The target site on this helix-turn-helix DNA-binding domain protein from Ruthgordonvirinae poses a mixed chemical problem. Its helices present hydrophobic side chains, but these lie among polar groups and several arginines. A binder has to cover the greasy patches without stripping water from charges it cannot satisfy.

The target sequence is: MIETATLRIDYDEVRKAMKRNGIRSVQTLADDWIGVSLSTLNRQLCGREAPTHAVIAGLVSRLGIRYDRLLVLHDDAVPPASSKKTRTVAA

The starting binder is a 116-residue nanobody: QVQLVESGGGLVQPRGSLRLSCAASGFTSSIFLVSWYRQAPGKEREMVSTIYISSGFTNYSDSVKGRFTISRDNAKNTVYLHMNSLKPEDTAVYYCNAFTRSSEPWGQGTQVTVSS

Predicted structure:
Amino acid sequence: MIETATLRIDYDEVRKAMKRNGIRSVQTLADDWIGVSLSTLNRQLCGREAPTHAVIAGLVSRLGIRYDRLLVLHDDAVPPASSKKTRTVAA
Amino acid sequence: QVQLVESGGGLVQPRGSLRLSCAASGFTSSIFLVSWYRQAPGKEREMVSTIYISSGFTNYSDSVKGRFTISRDNAKNTVYLHMNSLKPEDTAVYYCNAFTRSSEPWGQGTQVTVSS
């Protein structure tokens, strides 16, 4: 396989934009703002699936997120070191 | 990999309360959301409630809205399901499930029985 970087959605930018727009649930975002299934949106927000044009366009045009803040490069070829603990489940 | 262990199930009278716990271990920083599911005898497993770990957004099935509350404690890597106003229809094995970038591990389940 070719080792390539992938684009991912920065979920923190999406969260900030949801707050700015008064969107209180991810279900509402999926249904009313983007027009995709919740499962599709979850896969793209968590990085399981590359963001599609429809989701990117919805986030940029409807929530007003800049492309260069929304999209981040991620290198999937080398996983993080196994002993590193960078985050815990937030309260 | 992520491991999940449920606890807190038991026998309770109608209109009683229980708190279920889902303790996560391993690579917990990879968890995007945690859901509670339940499965009653002879029925399909159904979603009960979801919490998005970093944002705190929640979702509930219609059957539990207003009675159940999902919450998290990041210091303990634990998600809770607070169940109030329990009904016999809530009797089921309750499972937690984590949605990570690469996997969807399940816990072993905890039995909740609401009896007269």
């Amino acid at each position: 396989m070719i080792e390539t970087a992938t684009l991912r959605i920065d979920y923190d930018e999406v969260r900030k934009a949801m707050k700015r727009n008064g969107i209180r649930s991810v279900q509402t975002l999926a249904d009313d703002w983007i027009g995709v299934s919740l499962s599709t949106l979850n896969r793209q927000l968590c990085g399981r699936e590359a963001p599609t044009h429809a989701v990117i366009a919805g986030l940029v045009s409807r929530l007003g997120i800049r492309y260069d803040r929304l999209l981040v490069l991620h290198d999937d070829a080398v996983p993080p070191a196994s002993s590193k603990k960078t985050r815990t489940v937030a309260a | 990999q992520v491991q999940l262990v449920e606890s807190g199930g038991g026998l309770v009278q109608p209109r009683g309360s229980l708190r279920l716990s889902c303790a996560a271990s391993g690579f917990t920083s990879s968890i995007f959301l945690v859901s509670w599911y339940r499965q009653a005898p002879g029925k399909e497993r159904e979603m009960v409630s979801t919490i998005y770990i970093s944002s705190g957004f929640t979702n509930y099935s219609d059957s539990v809205k207003g009675r159940f509350t999902i919450s998290r404690d990041n210091a303990k890597n634990t998600v809770y399901l607070h169940m109030n106003s329990l009904k016999p229809e809530d009797t089921a094995v309750y499972y937690c499930n984590a949605f990570t970038r690469s996997s969807e591990p399940w816990g072993q389940g905890t039995q909740v029985t609401v009896s007269s």

All structures and binding effects here come from computer modelling, with none measured in the lab. Residues are numbered sequentially along each chain, not by an antibody scheme. Every substitution is in the nanobody, whose three binding loops are CDR1, CDR2 and CDR3.

## Trial 1: S29H/T100Y

S29H/T100Y ranks far worse than the starting design. S29 in CDR1 has no steady target contact, while T100 in CDR3 makes a backbone hydrogen bond to the target's R48. Two larger rings may be hard to accommodate, but the variant cannot be placed reliably, so the cause stays open.

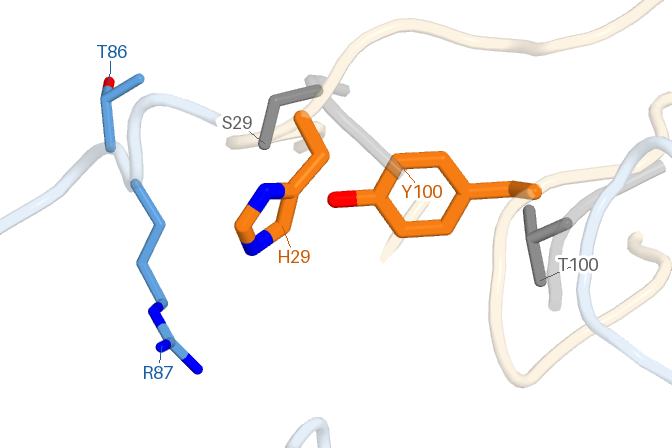
S29H/T100Y near target T86 and R87, with old side chains in gray, new ones in orange and target residues in blue. Here and below, any dashes link polar atoms that lie close in one sampled model; the text follows the consensus of the predictions, so the two can differ.

## Trial 2: Y52R/F57I

Y52R/F57I brings a large predicted loss. In CDR2, Y52 rests against the target's V26 and N42 and hydrogen-bonds to the latter, while F57 covers target R15, M18, R24 and V26. With both rings gone, no convincing complex forms in the model. An added arginine may be unwelcome at this positive site, though neither substitution is isolated.

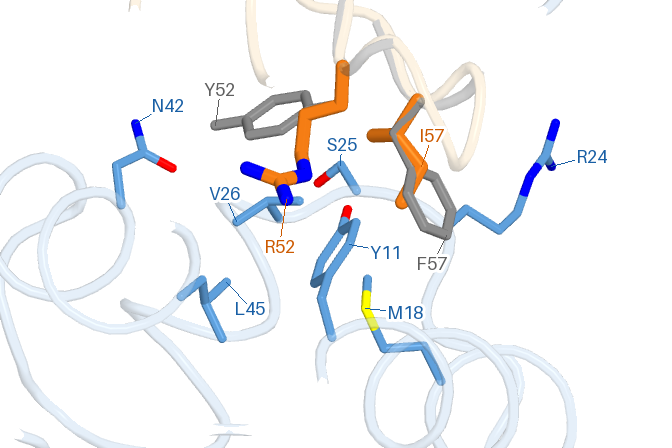
Y52R/F57I overlaid on the earlier pose, with target M18, R24, V26 and N42.

## Trial 3: S29G/I53L

With S29G/I53L, the design ranks worse. Neither position holds a steady target contact before or after, and elsewhere the binder's L33 settles against target N42. These contacts do not explain the loss.

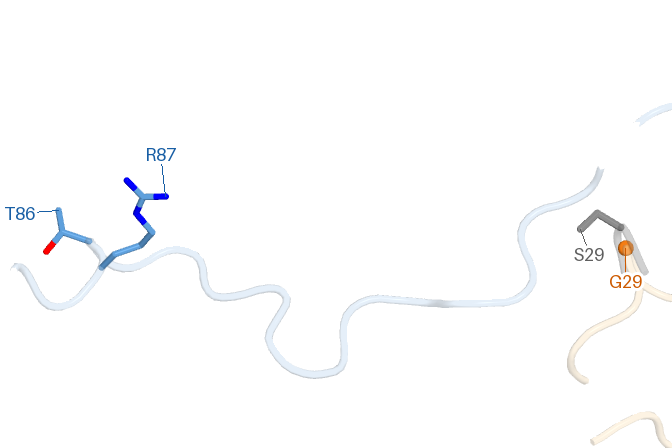
S29G near target T86 and R87.

## Trial 4: Y52W/R101E

The result of Y52W/R101E is a large predicted loss. Tryptophan keeps position 52 aromatic, but it is bulkier and lacks tyrosine's hydroxyl. R101 in CDR3 lies against the target's R8 and G47, makes a backbone hydrogen bond to R48 and forms a salt bridge with D76. Glutamate could relieve repulsion from R8 while creating it with D76, but the variant's placement is too uncertain to tell.

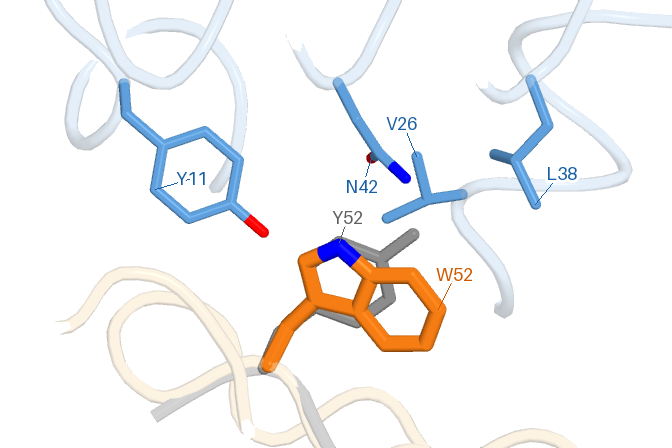
Y52W superimposed on the earlier pose, beside target Y11, V26, L38 and N42.

## Trial 5: I53V/S103P

I53V/S103P ranks far below the running best. I53 has no lasting partner, whereas S103 in CDR3 makes a backbone hydrogen bond to target R48. Proline has no amide hydrogen and restricts the backbone, so it may disrupt this loop. No dependable structure emerges to confirm that.

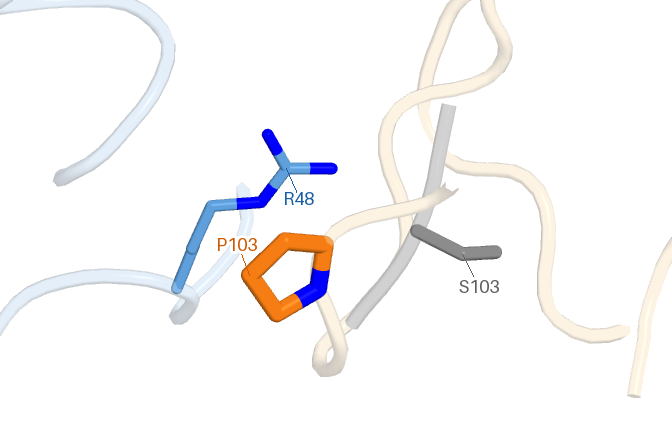
S103P beside target R48.

## Trial 6: R101E/E104P

A large predicted loss follows R101E/E104P. Both original CDR3 residues form salt bridges, R101 with target D76 and E104 with target R48. Neither replacement can preserve its pairing, which may be why the model finds no settled binding position.

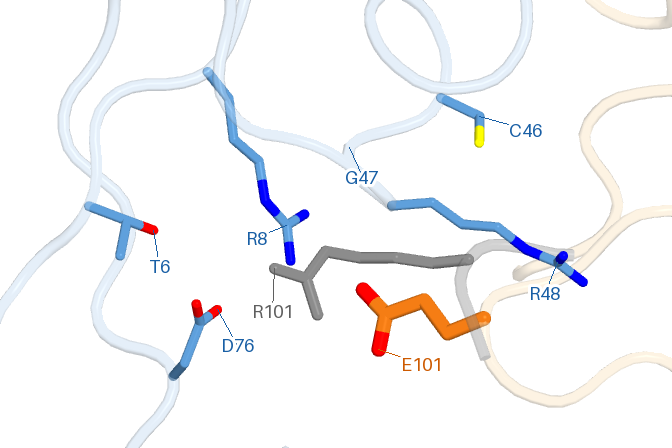
R101E laid over the earlier pose, with target R8, R48 and D76.

## Trial 7: F32L/S55M

F32L/S55M ranks far worse. F32 in CDR1 nestles among the target's helical residues Y11, N42, L45 and C46. S55 in CDR2 touches target R15 and hydrogen-bonds to Y11. Leucine may underfill the first space, or methionine may crowd the second; the new contacts cannot be assigned with confidence.

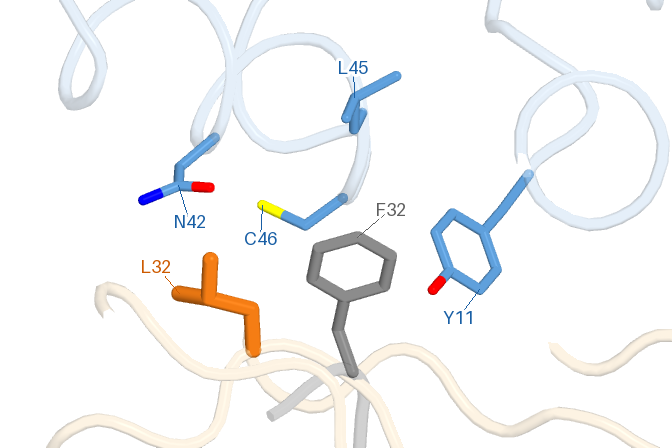
F32L among target Y11, N42, L45 and C46.

## Trial 8: I53L/F57R

For I53L/F57R, the predicted loss is large. Of the two original residues, only F57 steadily engages the target. Arginine there would put positive charge beside target R15 and R24 and over hydrophobic M18. That is a plausible mismatch, although the variant has no trustworthy placement.

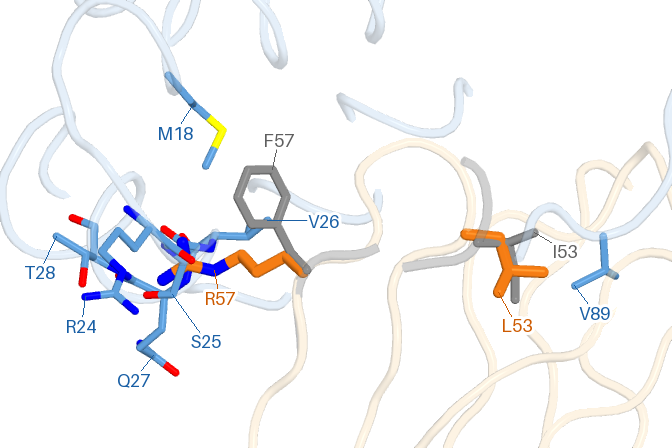
I53L/F57R overlaid on the earlier pose, with target M18, R24, V26 and V89.

## Trial 9: L33R/F99L

L33R/F99L ranks much worse than the running best. L33 in CDR1 only grazes target N42, while F99 in CDR3 spreads across target N42, R43, C46 and R48. The pair adds a charge and removes a ring around the same helix. The resulting complex is uncertain, and either change could be responsible.

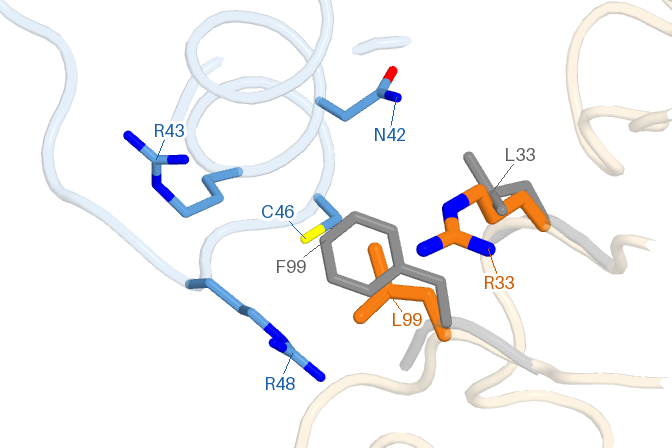
L33R/F99L placed on the earlier pose, beside target N42, R43, C46 and R48.

## Trial 10: F57V/R101Q

F57V/R101Q produces a large predicted loss. Valine has much less reach than phenylalanine toward target R15 and M18, and neutral glutamine cannot keep the salt bridge to target D76. Either could contribute to the lack of a clear binding mode.

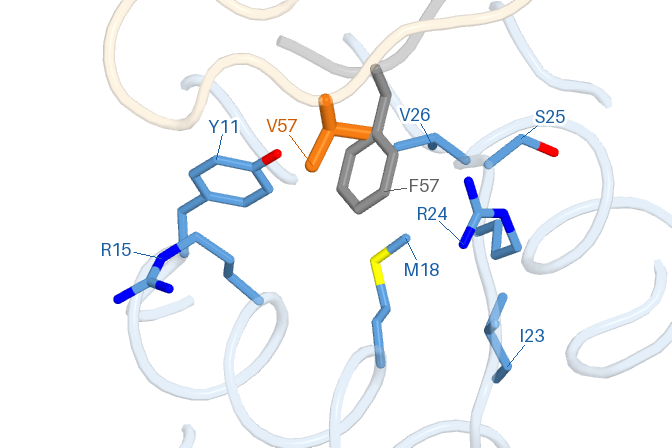
F57V with target R15, M18, R24 and V26.

## Trial 11: F57Y/R101L

The F57Y/R101L variant ranks far worse. Tyrosine adds a hydroxyl to the ring facing target M18 and V26, where it might be buried without a partner. Leucine gives up the charge that pairs with target D76. Without a reliable complex, both explanations remain tentative.

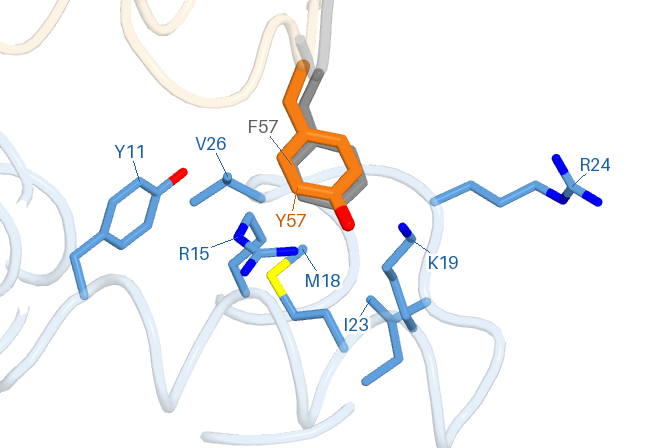
F57Y with target R15, M18, K19 and V26.

## Trial 12: I53V/F99A

I53V/F99A leads to a large predicted loss, leaving the starting design as the running best. Alanine's single methyl group is unlikely to replace the surface that F99 offers target N42, R43, C46 and R48, and the model cannot position the variant confidently. I53V may contribute too.

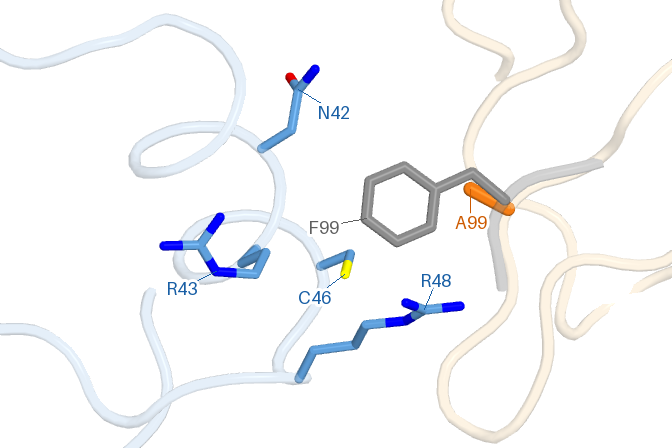
F99A superimposed on the earlier pose, with target N42, R43, C46 and R48.

## Trial 13: S55G/F57I

S55G/F57I ranks better, and both substitutions are carried forward. G55 loses serine's hydrogen bond to target Y11 and only brushes R15. I57 keeps contact with target R15, M18 and V26 but leaves R24, while the binder's S54 now leans on target Y11.

Glycine's flexibility may let CDR2 settle differently around the branched, hydrophobic isoleucine. F57I also appears in the large loss of trial 2, so its companion substitution evidently matters, but neither change here can take sole credit.

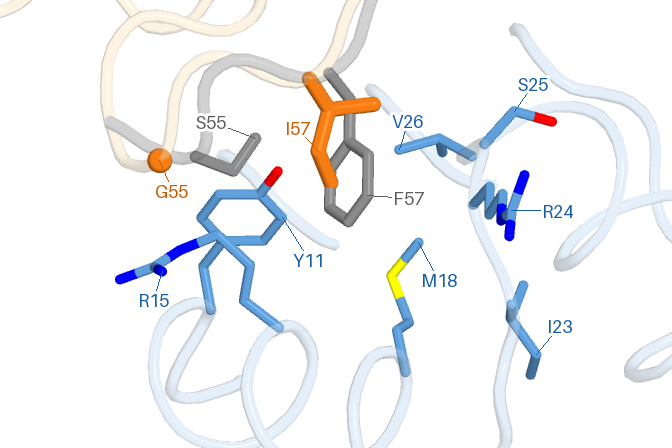
S55G/F57I with target Y11, R15, M18, R24 and V26.

## Trial 14: Y52L/F99Y

Against the new running best, Y52L/F99Y is a large predicted loss. Leucine's side chain cannot hydrogen-bond to target N42 and offers a different shape to V26. Tyrosine at 99 adds a hydroxyl to a ring already lying against the target. The variant's placement is unresolved, but every pair that replaces Y52 has fared badly, suggesting that this tyrosine is valuable.

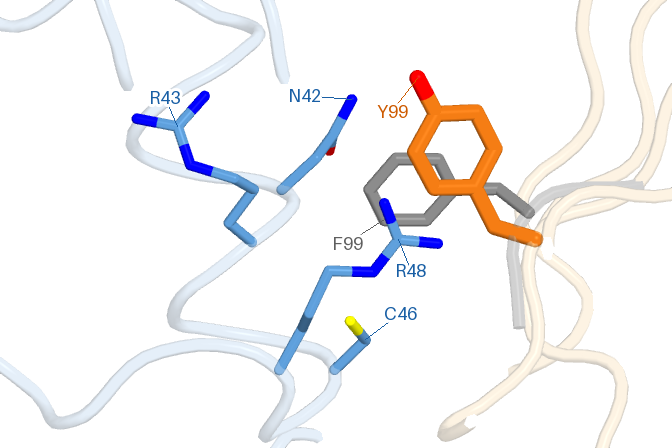
F99Y laid over the earlier pose, with target N42, R43, C46 and R48.

## Trial 15: F32R/E104L

F32R/E104L ranks far worse. In the running best, F32 covers target Y11, L45 and C46, and E104 pairs with target R48. The substitutions offer a charge to a largely nonpolar patch and a hydrocarbon to a charge. Either mismatch could explain why no credible complex emerges.

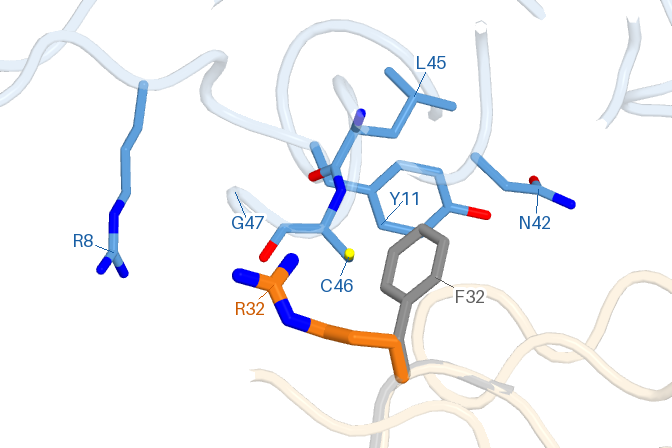
F32R overlaid on the earlier pose, with target R8, Y11, L45 and C46.

## Trial 16: S54Q/N59D

S54Q/N59D gives a predicted gain and becomes the running best. In CDR2, Q54 maintains the contact with target Y11 using a longer polar side chain. N59 scarcely reaches target Q27, whereas D59 sits against S25, in the loop just before a helix.

Aspartate often suits the start of a helix, where backbone amides lack partners, and its charge complements this arginine-rich site. Still, the gain belongs to the pair.

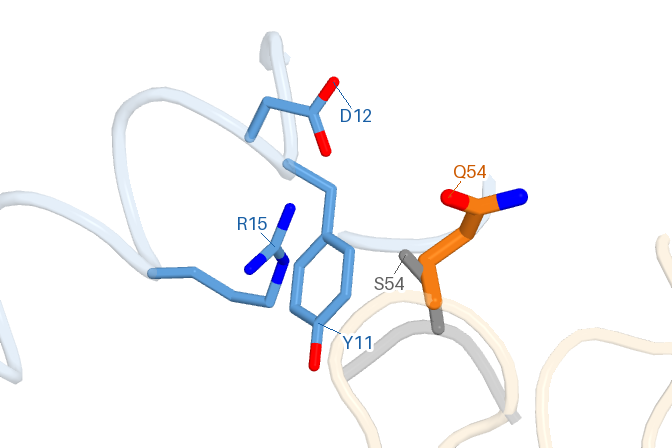
S54Q beside target Y11, D12 and R15.

## Trial 17: F99L/R101I

With F99L/R101I, the design ranks better, and both changes are kept. L99 retains contact with target N42, R43 and C46 but lets go of R48. Going into this trial, R101 hydrogen-bonds to the backbone of target C46 and sits near the like-charged R8. I101 instead rests against target R8 and G47 and makes a backbone hydrogen bond to R48.

Other contacts shift as well. The binder's T100 and S103 lose their backbone hydrogen bonds to target R48 while S102 gains one, E104 adds a salt bridge to target R43, and I57 loses touch with target V26.

Relief of charge repulsion may help, but it is not a complete explanation: glutamate, glutamine and leucine at 101 all appear in earlier losing pairs, as does F99L. Side-chain shape, the partner substitution and the remodelled CDR2 could all matter.

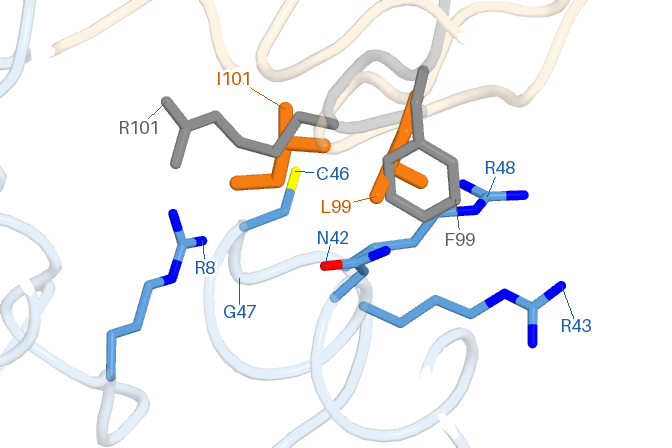
F99L/R101I with target R8, N42, R43, C46, G47 and R48.

## Trial 18: F32K/S103N

F32K/S103N causes a large predicted loss. Where F32 touches target Y11, L45 and C46, lysine keeps only C46. Position 103 just skims target R48 either way. Farther off, the binder's M47 meets target L38, but I57 loses its packing against target M18, as does E104 against R48. The likeliest reading is that a flexible, charged chain at 32 fits the nonpolar patch poorly and unsettles the wider interface.

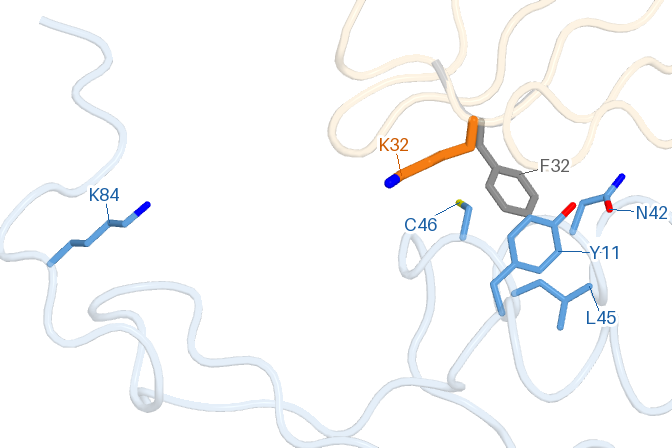
F32K with target Y11, N42, L45 and C46.

## Trial 19: F32Y/S103V

F32Y/S103V ranks worse. Y32 preserves the contacts with target Y11, L45 and C46 and adds N42, while V103, like serine, hardly meets target R48. Keeping a ring may be why this loss is milder than those with leucine, arginine or lysine at 32. The contacts do not account for the loss itself.

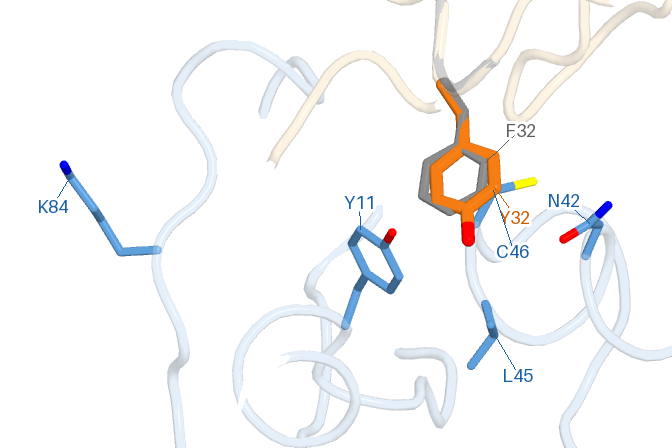
F32Y among target Y11, N42, L45 and C46.

## What this target wants

The overall best design comes from trial 17 and carries S54Q/S55G/F57I/N59D/F99L/R101I. It ranks far better than the start, and its interface is predicted with confidence.

Its sequence is: QVQLVESGGGLVQPRGSLRLSCAASGFTSSIFLVSWYRQAPGKEREMVSTIYIQGGITDYSDSVKGRFTISRDNAKNTVYLHMNSLKPEDTAVYYCNALTISSEPWGQGTQVTVSS

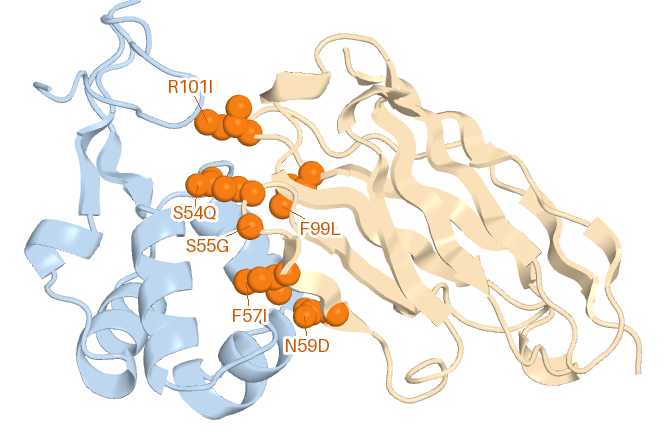
The whole final complex, with the target in pale blue, the binder in pale orange and side chains that differ from the start as orange spheres.

The predictions favor two aromatic anchors on the binder: phenylalanine at 32 against target Y11, L45 and C46, and tyrosine at 52 against target V26 and N42, with a hydrogen bond to N42. Around them, medium-sized aliphatic side chains suit the model. I57 covers target R15 and M18, L33 meets N42, L99 lies along N42, R43 and C46, and I101 rests on R8 and G47. Glycine at 55 is favored together with I57.

Polar groups complete the modelled interface. Q54 hydrogen-bonds to target D12, and D59 to the backbone of target V26 and Q27. In CDR3, I101 and S102 make backbone hydrogen bonds to target R48, while acidic E104 forms salt bridges with both R43 and R48.

The predictions argue against adding positive charge at 32, 33, 52 or 57, replacing either aromatic anchor, shrinking 99 to alanine, putting proline at 103 or 104, and removing the acid at 104. Because every substitution was tried in a pair, these preferences are best read as guidance about combinations: F57I and F99L each appear in a large predicted loss, yet both belong to the best design.